# Side-chain swaps in a minibinder against ribonuclease P protein

The target is the protein component of ribonuclease P from Thermotoga sp.

Target sequence: MTESFTRRERLRLRRDFLLIFKEGESLQNEYFVVLFRKNGLDYSRLGIVVKRKFGKATRRNKLKRWVREIFRRNKGVIPKGFDIVVIPRKKLSEEFERVDFWTIREKLLNLLKRIEG

Starting binder sequence: DKELNKTLDKLEKSLGEINDPDSEMIQLKKDIFDVIDDLRKAVKAGDIEEIEKLLAILAEKTFEVAELLGDPGVILVKYGMELNVIIKRKKQ

All structures and binding outcomes here come from computation rather than measurement.

## V74F

What happens when V74, on the binder's fourth helix, becomes phenylalanine?

The variant underperforms the starting design in silico, so the start remains the reference, the design on which each swap is made and judged. V74 rests against target V33 and I87, whereas the variant cannot be placed on the target with confidence. The ring may be too large for that spot.

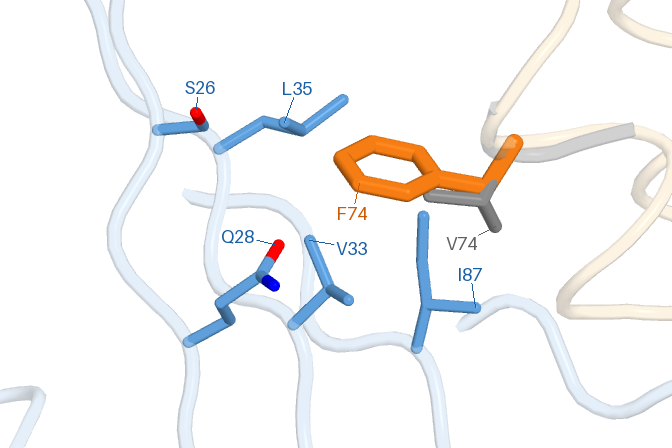
V74F beside target V33, L35 and I87, with the old side chain gray, the new one orange and target residues blue. In every panel, a dashed line is a polar contact in that particular model; the description keeps to bonds found in a majority of the models.

## M81I

Can isoleucine stand in for M81 on the same helix?

M81I gives a far poorer predicted binder and is dropped. Methionine lies across target F21, G24, E25 and L35, and with isoleucine no reliable binding arrangement emerges. A shorter, branched side chain probably cannot span this patch.

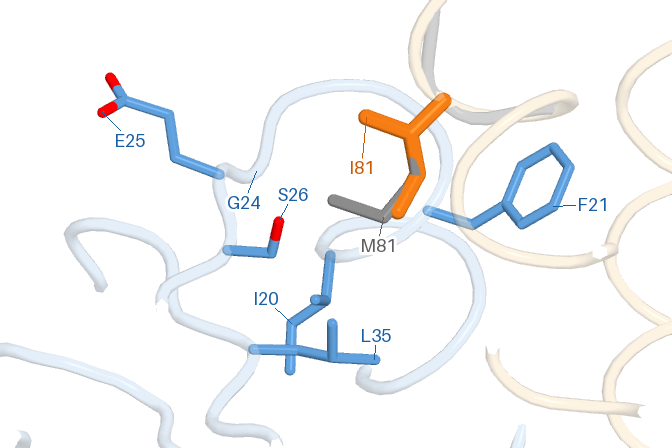
M81I, overlaid on the reference's pose, with target F21, G24, E25 and L35.

## A66T

How does threonine compare with alanine at position 66, on the binder's third helix?

A66T outperforms the reference in silico by a wide margin. Alanine only grazes target K51, while threonine reaches I87 on a target strand. Its extra bulk plausibly fills a gap beside that hydrophobic residue. This variant becomes the reference.

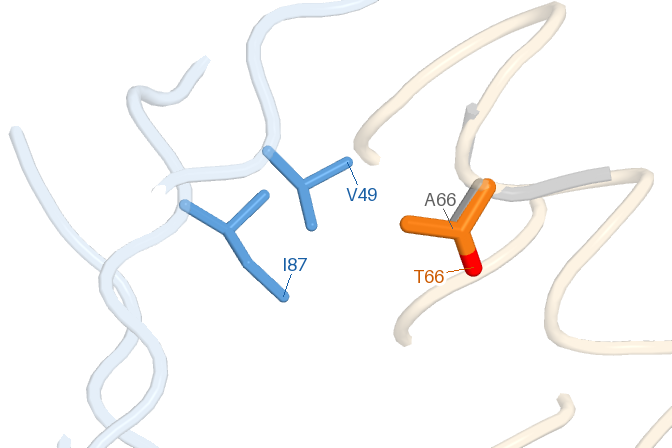
A66T with target V49 and I87.

## E24Y

What does tyrosine do in place of E24, on the binder's second helix?

The swap is predicted to be harmful, and E24 stays. Glutamate forms a salt bridge with target R52, but tyrosine finds no lasting partner. The likely cost is a charge pair lost with nothing to replace it.

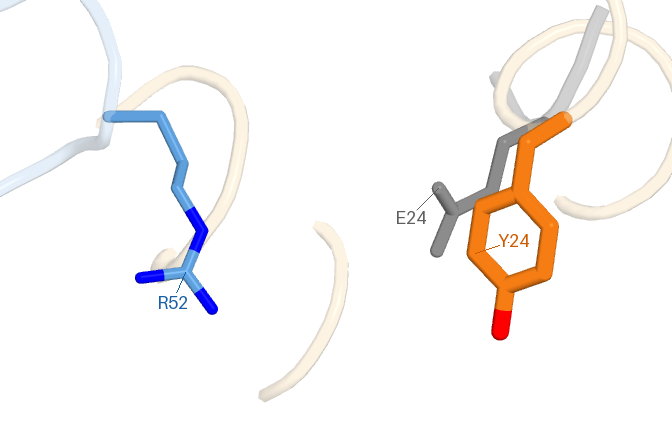
E24Y with target R52.

## V77M

Does it matter if V77, on the binder's fourth helix, grows into methionine?

V77M is predicted to be harmless but no improvement, so it is not kept. Methionine retains valine's contact with target F21 and adds target L35. Nearby contacts shuffle: binder T66 gains target F21 as binder A59 loses it, and binder M81 leaves target E25. Gains and losses may cancel.

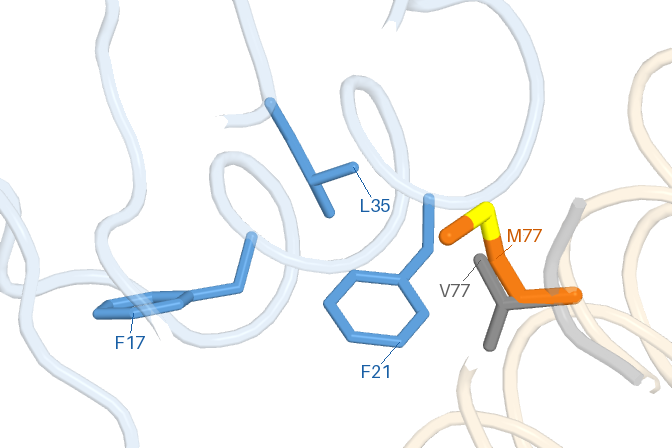
V77M with target F17, F21 and L35.

## L69Q

How does the binder respond to glutamine at L69, on its third helix?

The variant is a much poorer predicted binder and is set aside. Leucine brushes target K51 and K53, and glutamine brushes only K51, too small a difference to explain the result. Leucine may instead help hold the binder's own helices in place.

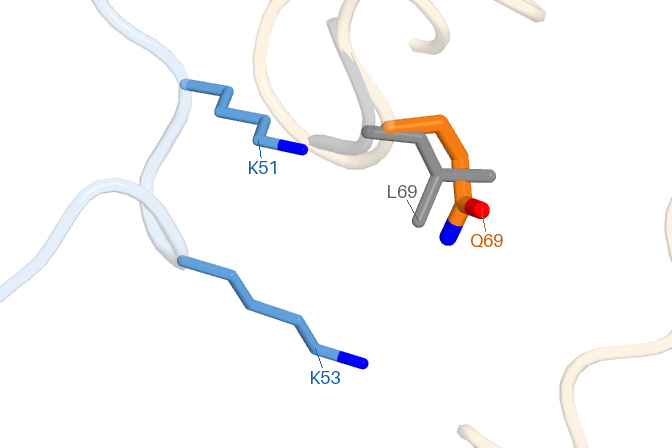
L69Q with target K51 and K53.

## V77L and M81K

What follows when V77L and M81K are made together?

The pair underperforms badly in silico, and neither swap is kept. L77 touches target F21 and L35, as methionine did there. K81 gives up M81's contact with target F21 and merely skims target G24, E25 and S26, while binder K78 loses its hydrogen bond to target Q28. Since position 77 tolerates methionine, lost packing at 81 is the likelier cause, though neither swap is tested alone.

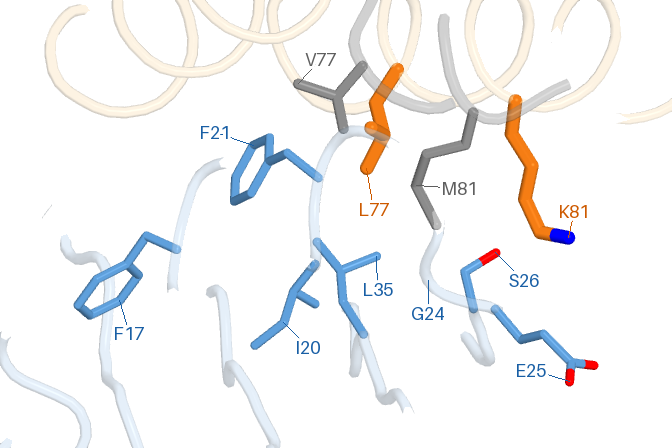
V77L and M81K with target F21, G24, E25, S26 and L35.

## V85K

What is the effect of lysine at V85, farther along the binder's fourth helix?

V85K is predicted to be helpful and joins A66T in the reference. Valine has no steady contact with the target, whereas lysine forms a salt bridge with target E25. Its length and positive charge appear to put an unused position to work.

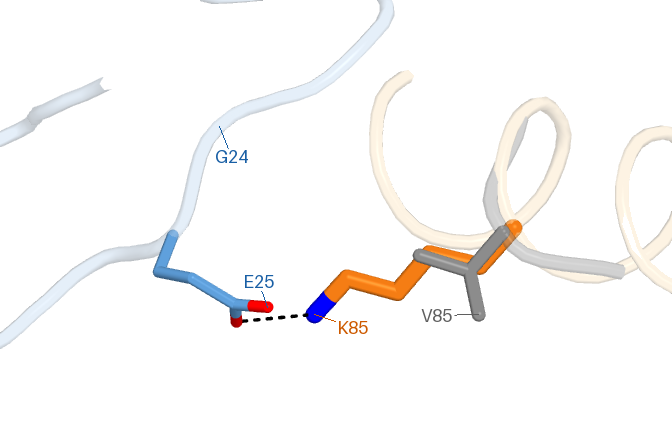
V85K with target G24 and E25.

## D20E and V74Y

How does D20E, in a binder loop, fare alongside V74Y?

Together they make a poorer predicted binder, leaving the reference unchanged. E20 preserves the salt bridge to target K53. Y74 keeps target V33, trades target I87 for L35 and Q28, and hydrogen-bonds to Q28, which loses its bond to binder K78. These shifts cast suspicion on the bulky tyrosine, but D20E may contribute.

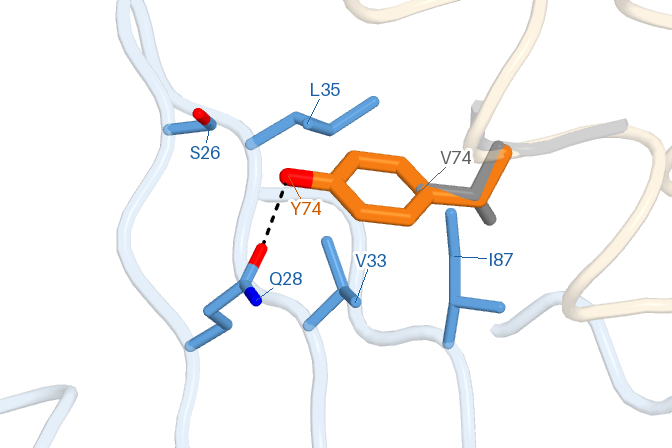
V74Y with target Q28, V33, L35 and I87.

## K78Q

What if binder K78 gives up its charge and becomes glutamine?

The variant performs about as well as the reference in silico, and lysine stays. Lysine hydrogen-bonds to target Q28, and glutamine to both S26 and Q28. The added bond may earn little because these polar groups could otherwise bond to water.

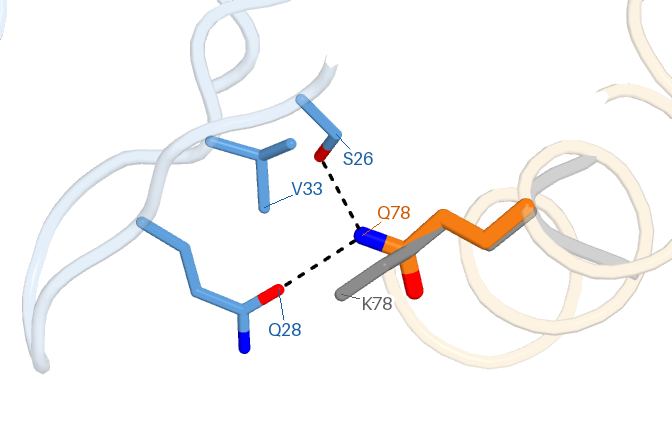
K78Q with target S26, Q28 and V33.

## E64D

Does shortening E64 to aspartate, on the binder's third helix, change anything?

E64D is predicted to be neutral and is not adopted. Glutamate has only a glancing contact with target R14, while aspartate forms a salt bridge with it. A new charge pair in a model evidently does not guarantee better predicted binding.

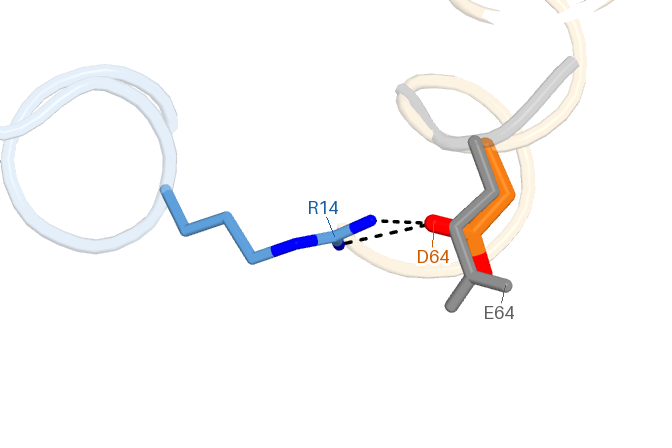
E64D with target R14.

## F63L and E64R

What comes of changing two binder neighbours at once, with F63L and E64R?

This variant is a better predicted binder and becomes the reference. F63 contacts target L13, R14, F17 and V49, of which the smaller leucine keeps L13 and F17. Binder E67 now meets target V49, while binder N84 loses target F21. R64 lies near target R14 and R52, where like charges would normally repel. The contacts offer no clear explanation, and neither swap can be credited alone.

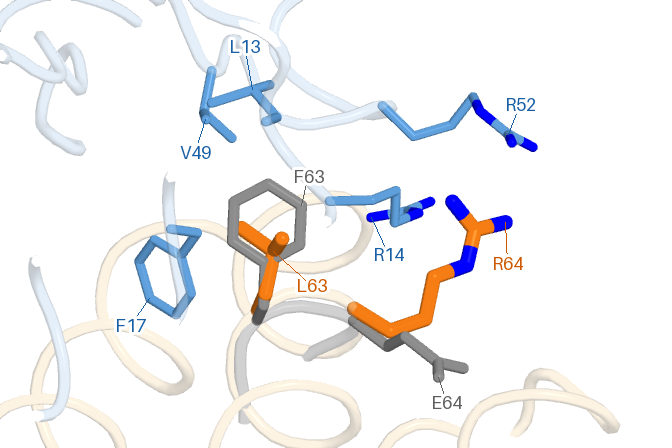
F63L and E64R with target L13, R14, F17, V49 and R52.

## M81I on the updated reference

How does M81I behave now that the binder carries L63, R64, T66 and K85?

It underperforms in silico here too, so methionine stays. Isoleucine holds on to target F21 but loses G24 and E25. A new hydrogen bond from binder N84 to the backbone of target F21 apparently does not compensate, which supports the idea that position 81 needs methionine's nonpolar reach.

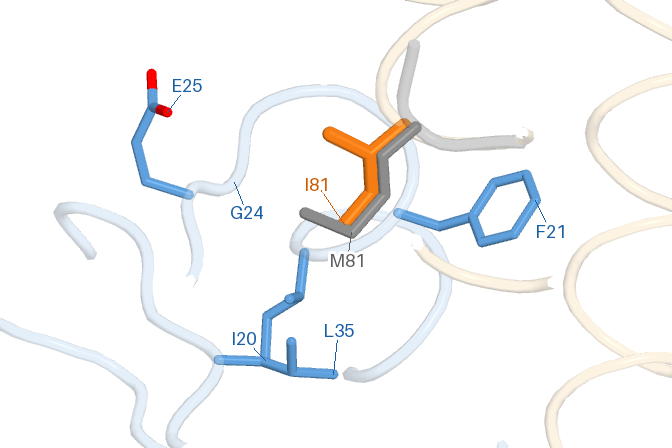
M81I with target F21, G24 and E25.

## E67R

What does reversing the charge of binder E67 do?

E67R is predicted to be harmless, with no gain to carry forward. Arginine loses glutamate's salt bridge to target R14 and its contact with target V49, but the backbone-to-backbone hydrogen bond with target R52 survives. That bond needs no particular side chain, which may explain the tolerance. Binder R64 also ceases to lie near target R52, perhaps offsetting the losses.

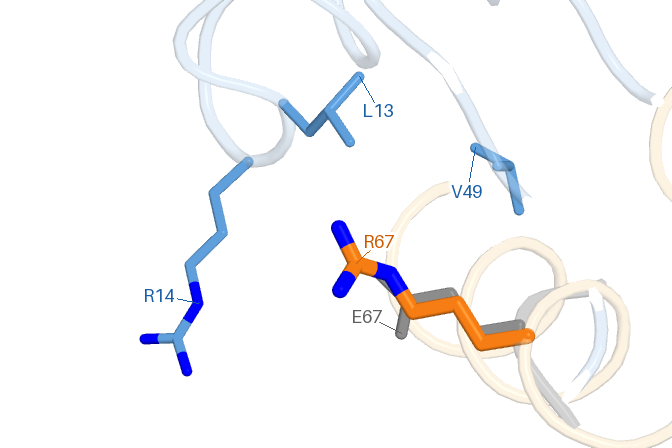
E67R with target L13, R14 and V49.

## V74R

How does arginine fare at binder position 74?

V74R yields a poorer predicted binder and is not kept. Arginine still touches target V33, but it loses I87 and brings its positive charge near target R89. Binder K78 also loses its bond to target Q28. A long, charged side chain seems ill suited to this small hydrophobic patch.

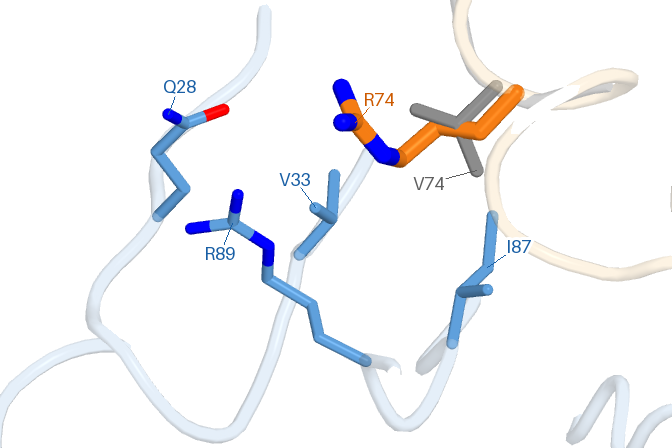
V74R with target Q28, V33, I87 and R89.

## K78E

What happens if binder K78 becomes a negatively charged glutamate?

K78E roughly matches the reference in silico, so the reference stands. Like glutamine, glutamate hydrogen-bonds to target S26 as well as Q28. Positive, neutral and negative side chains all fare alike, suggesting that charge matters little here.

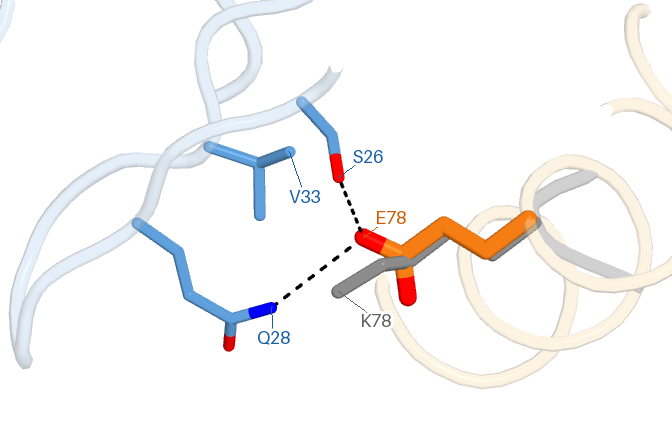
K78E with target S26, Q28 and V33.

## L63F and V74I

What results from restoring phenylalanine with L63F while also making V74I?

The combination is predicted to be harmful and is dropped. F63 regains target V49 as binder E67 loses it, and I74 touches target V33 and I87 just as valine does. Both swaps add bulk, so crowding at either position is plausible, but their effects cannot be separated.

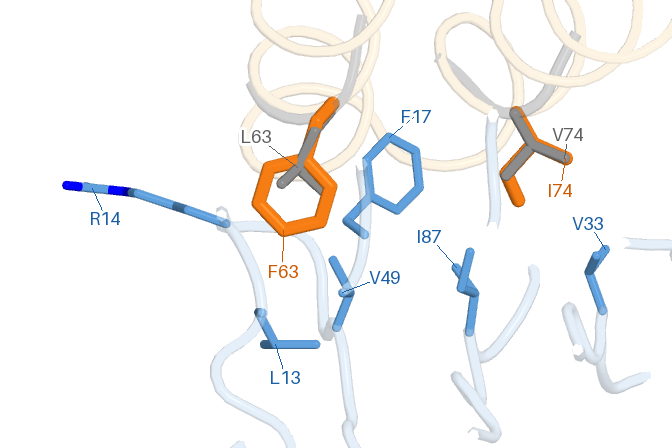
L63F and V74I with target L13, F17, V33, V49 and I87.

## T66E and V74I

How does V74I do when paired with T66E instead?

The variant is a far poorer predicted binder, and the reference holds. Both positions keep their target partners, although binder A56, L58 and E67 lose target L18, F21 and V49, respectively, and other contacts appear. Glutamate puts a charge against the target's hydrophobic I87, probably at the cost of shedding water. The steeper drop than in the other V74I pairing points toward T66E without isolating it.

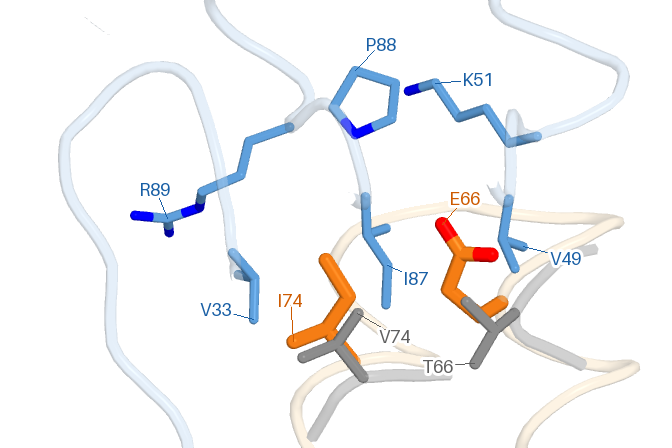
T66E and V74I with target V33, V49, K51 and I87.

## N84R

What does arginine bring in place of N84, on the binder's fourth helix?

N84R underperforms in silico and is not adopted. Asparagine lies against target K22, whereas arginine forms a salt bridge with target E23. Contacts along the binder's third helix also rearrange: some form with target L18 and K22, but binder L58 loses target F21 and binder L63 loses target F17. The charge pair may come at the expense of packing against those rings.

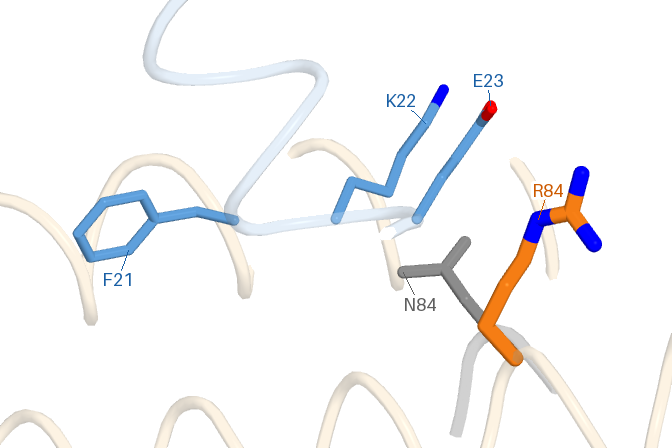
N84R with target F21, K22 and E23.

## The design with F63L, E64R, A66T and V85K

The best design of the series carries these four swaps and far outperforms the start in silico, with a confidently modelled interface.

Final binder sequence: DKELNKTLDKLEKSLGEINDPDSEMIQLKKDIFDVIDDLRKAVKAGDIEEIEKLLAILAEKTLRVTELLGDPGVILVKYGMELNKIIKRKKQ

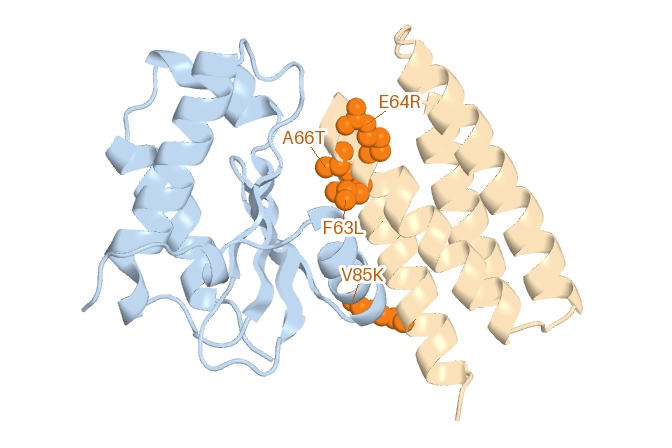
The whole final complex, with the target pale blue, the binder pale orange and side chains that differ from the start as orange spheres.

## What this target wants from a binder

The predictions favor closely fitted, mostly nonpolar side chains on the binder's third and fourth helices. Against target I87, they favor a small, uncharged threonine at 66 and a compact valine at 74, which also meets target V33. Binder L58, A59, V77 and M81 surround target F21, with flexible methionine preferred at 81. Leucine at 63 covers target L13 and F17, though its predicted benefit is seen only together with R64. Binder L69 is worth keeping despite its slight contact.

Around this core, the predictions favor lysine at 85 for target E25 and glutamate over tyrosine at binder position 24. The final model also pairs binder D20 with target K53, and bonds binder E67 and D71 to the backbone of target R52 and K90, respectively. Position 78 accepts polar side chains of any charge that reach target Q28.

The predictions argue against larger residues at 74, isoleucine at 81, glutamine at 69 and arginine at 84, and, less directly, against charges at 66 or 81. An added salt bridge or hydrogen bond often brings no predicted gain, so preserving the hydrophobic fit comes first.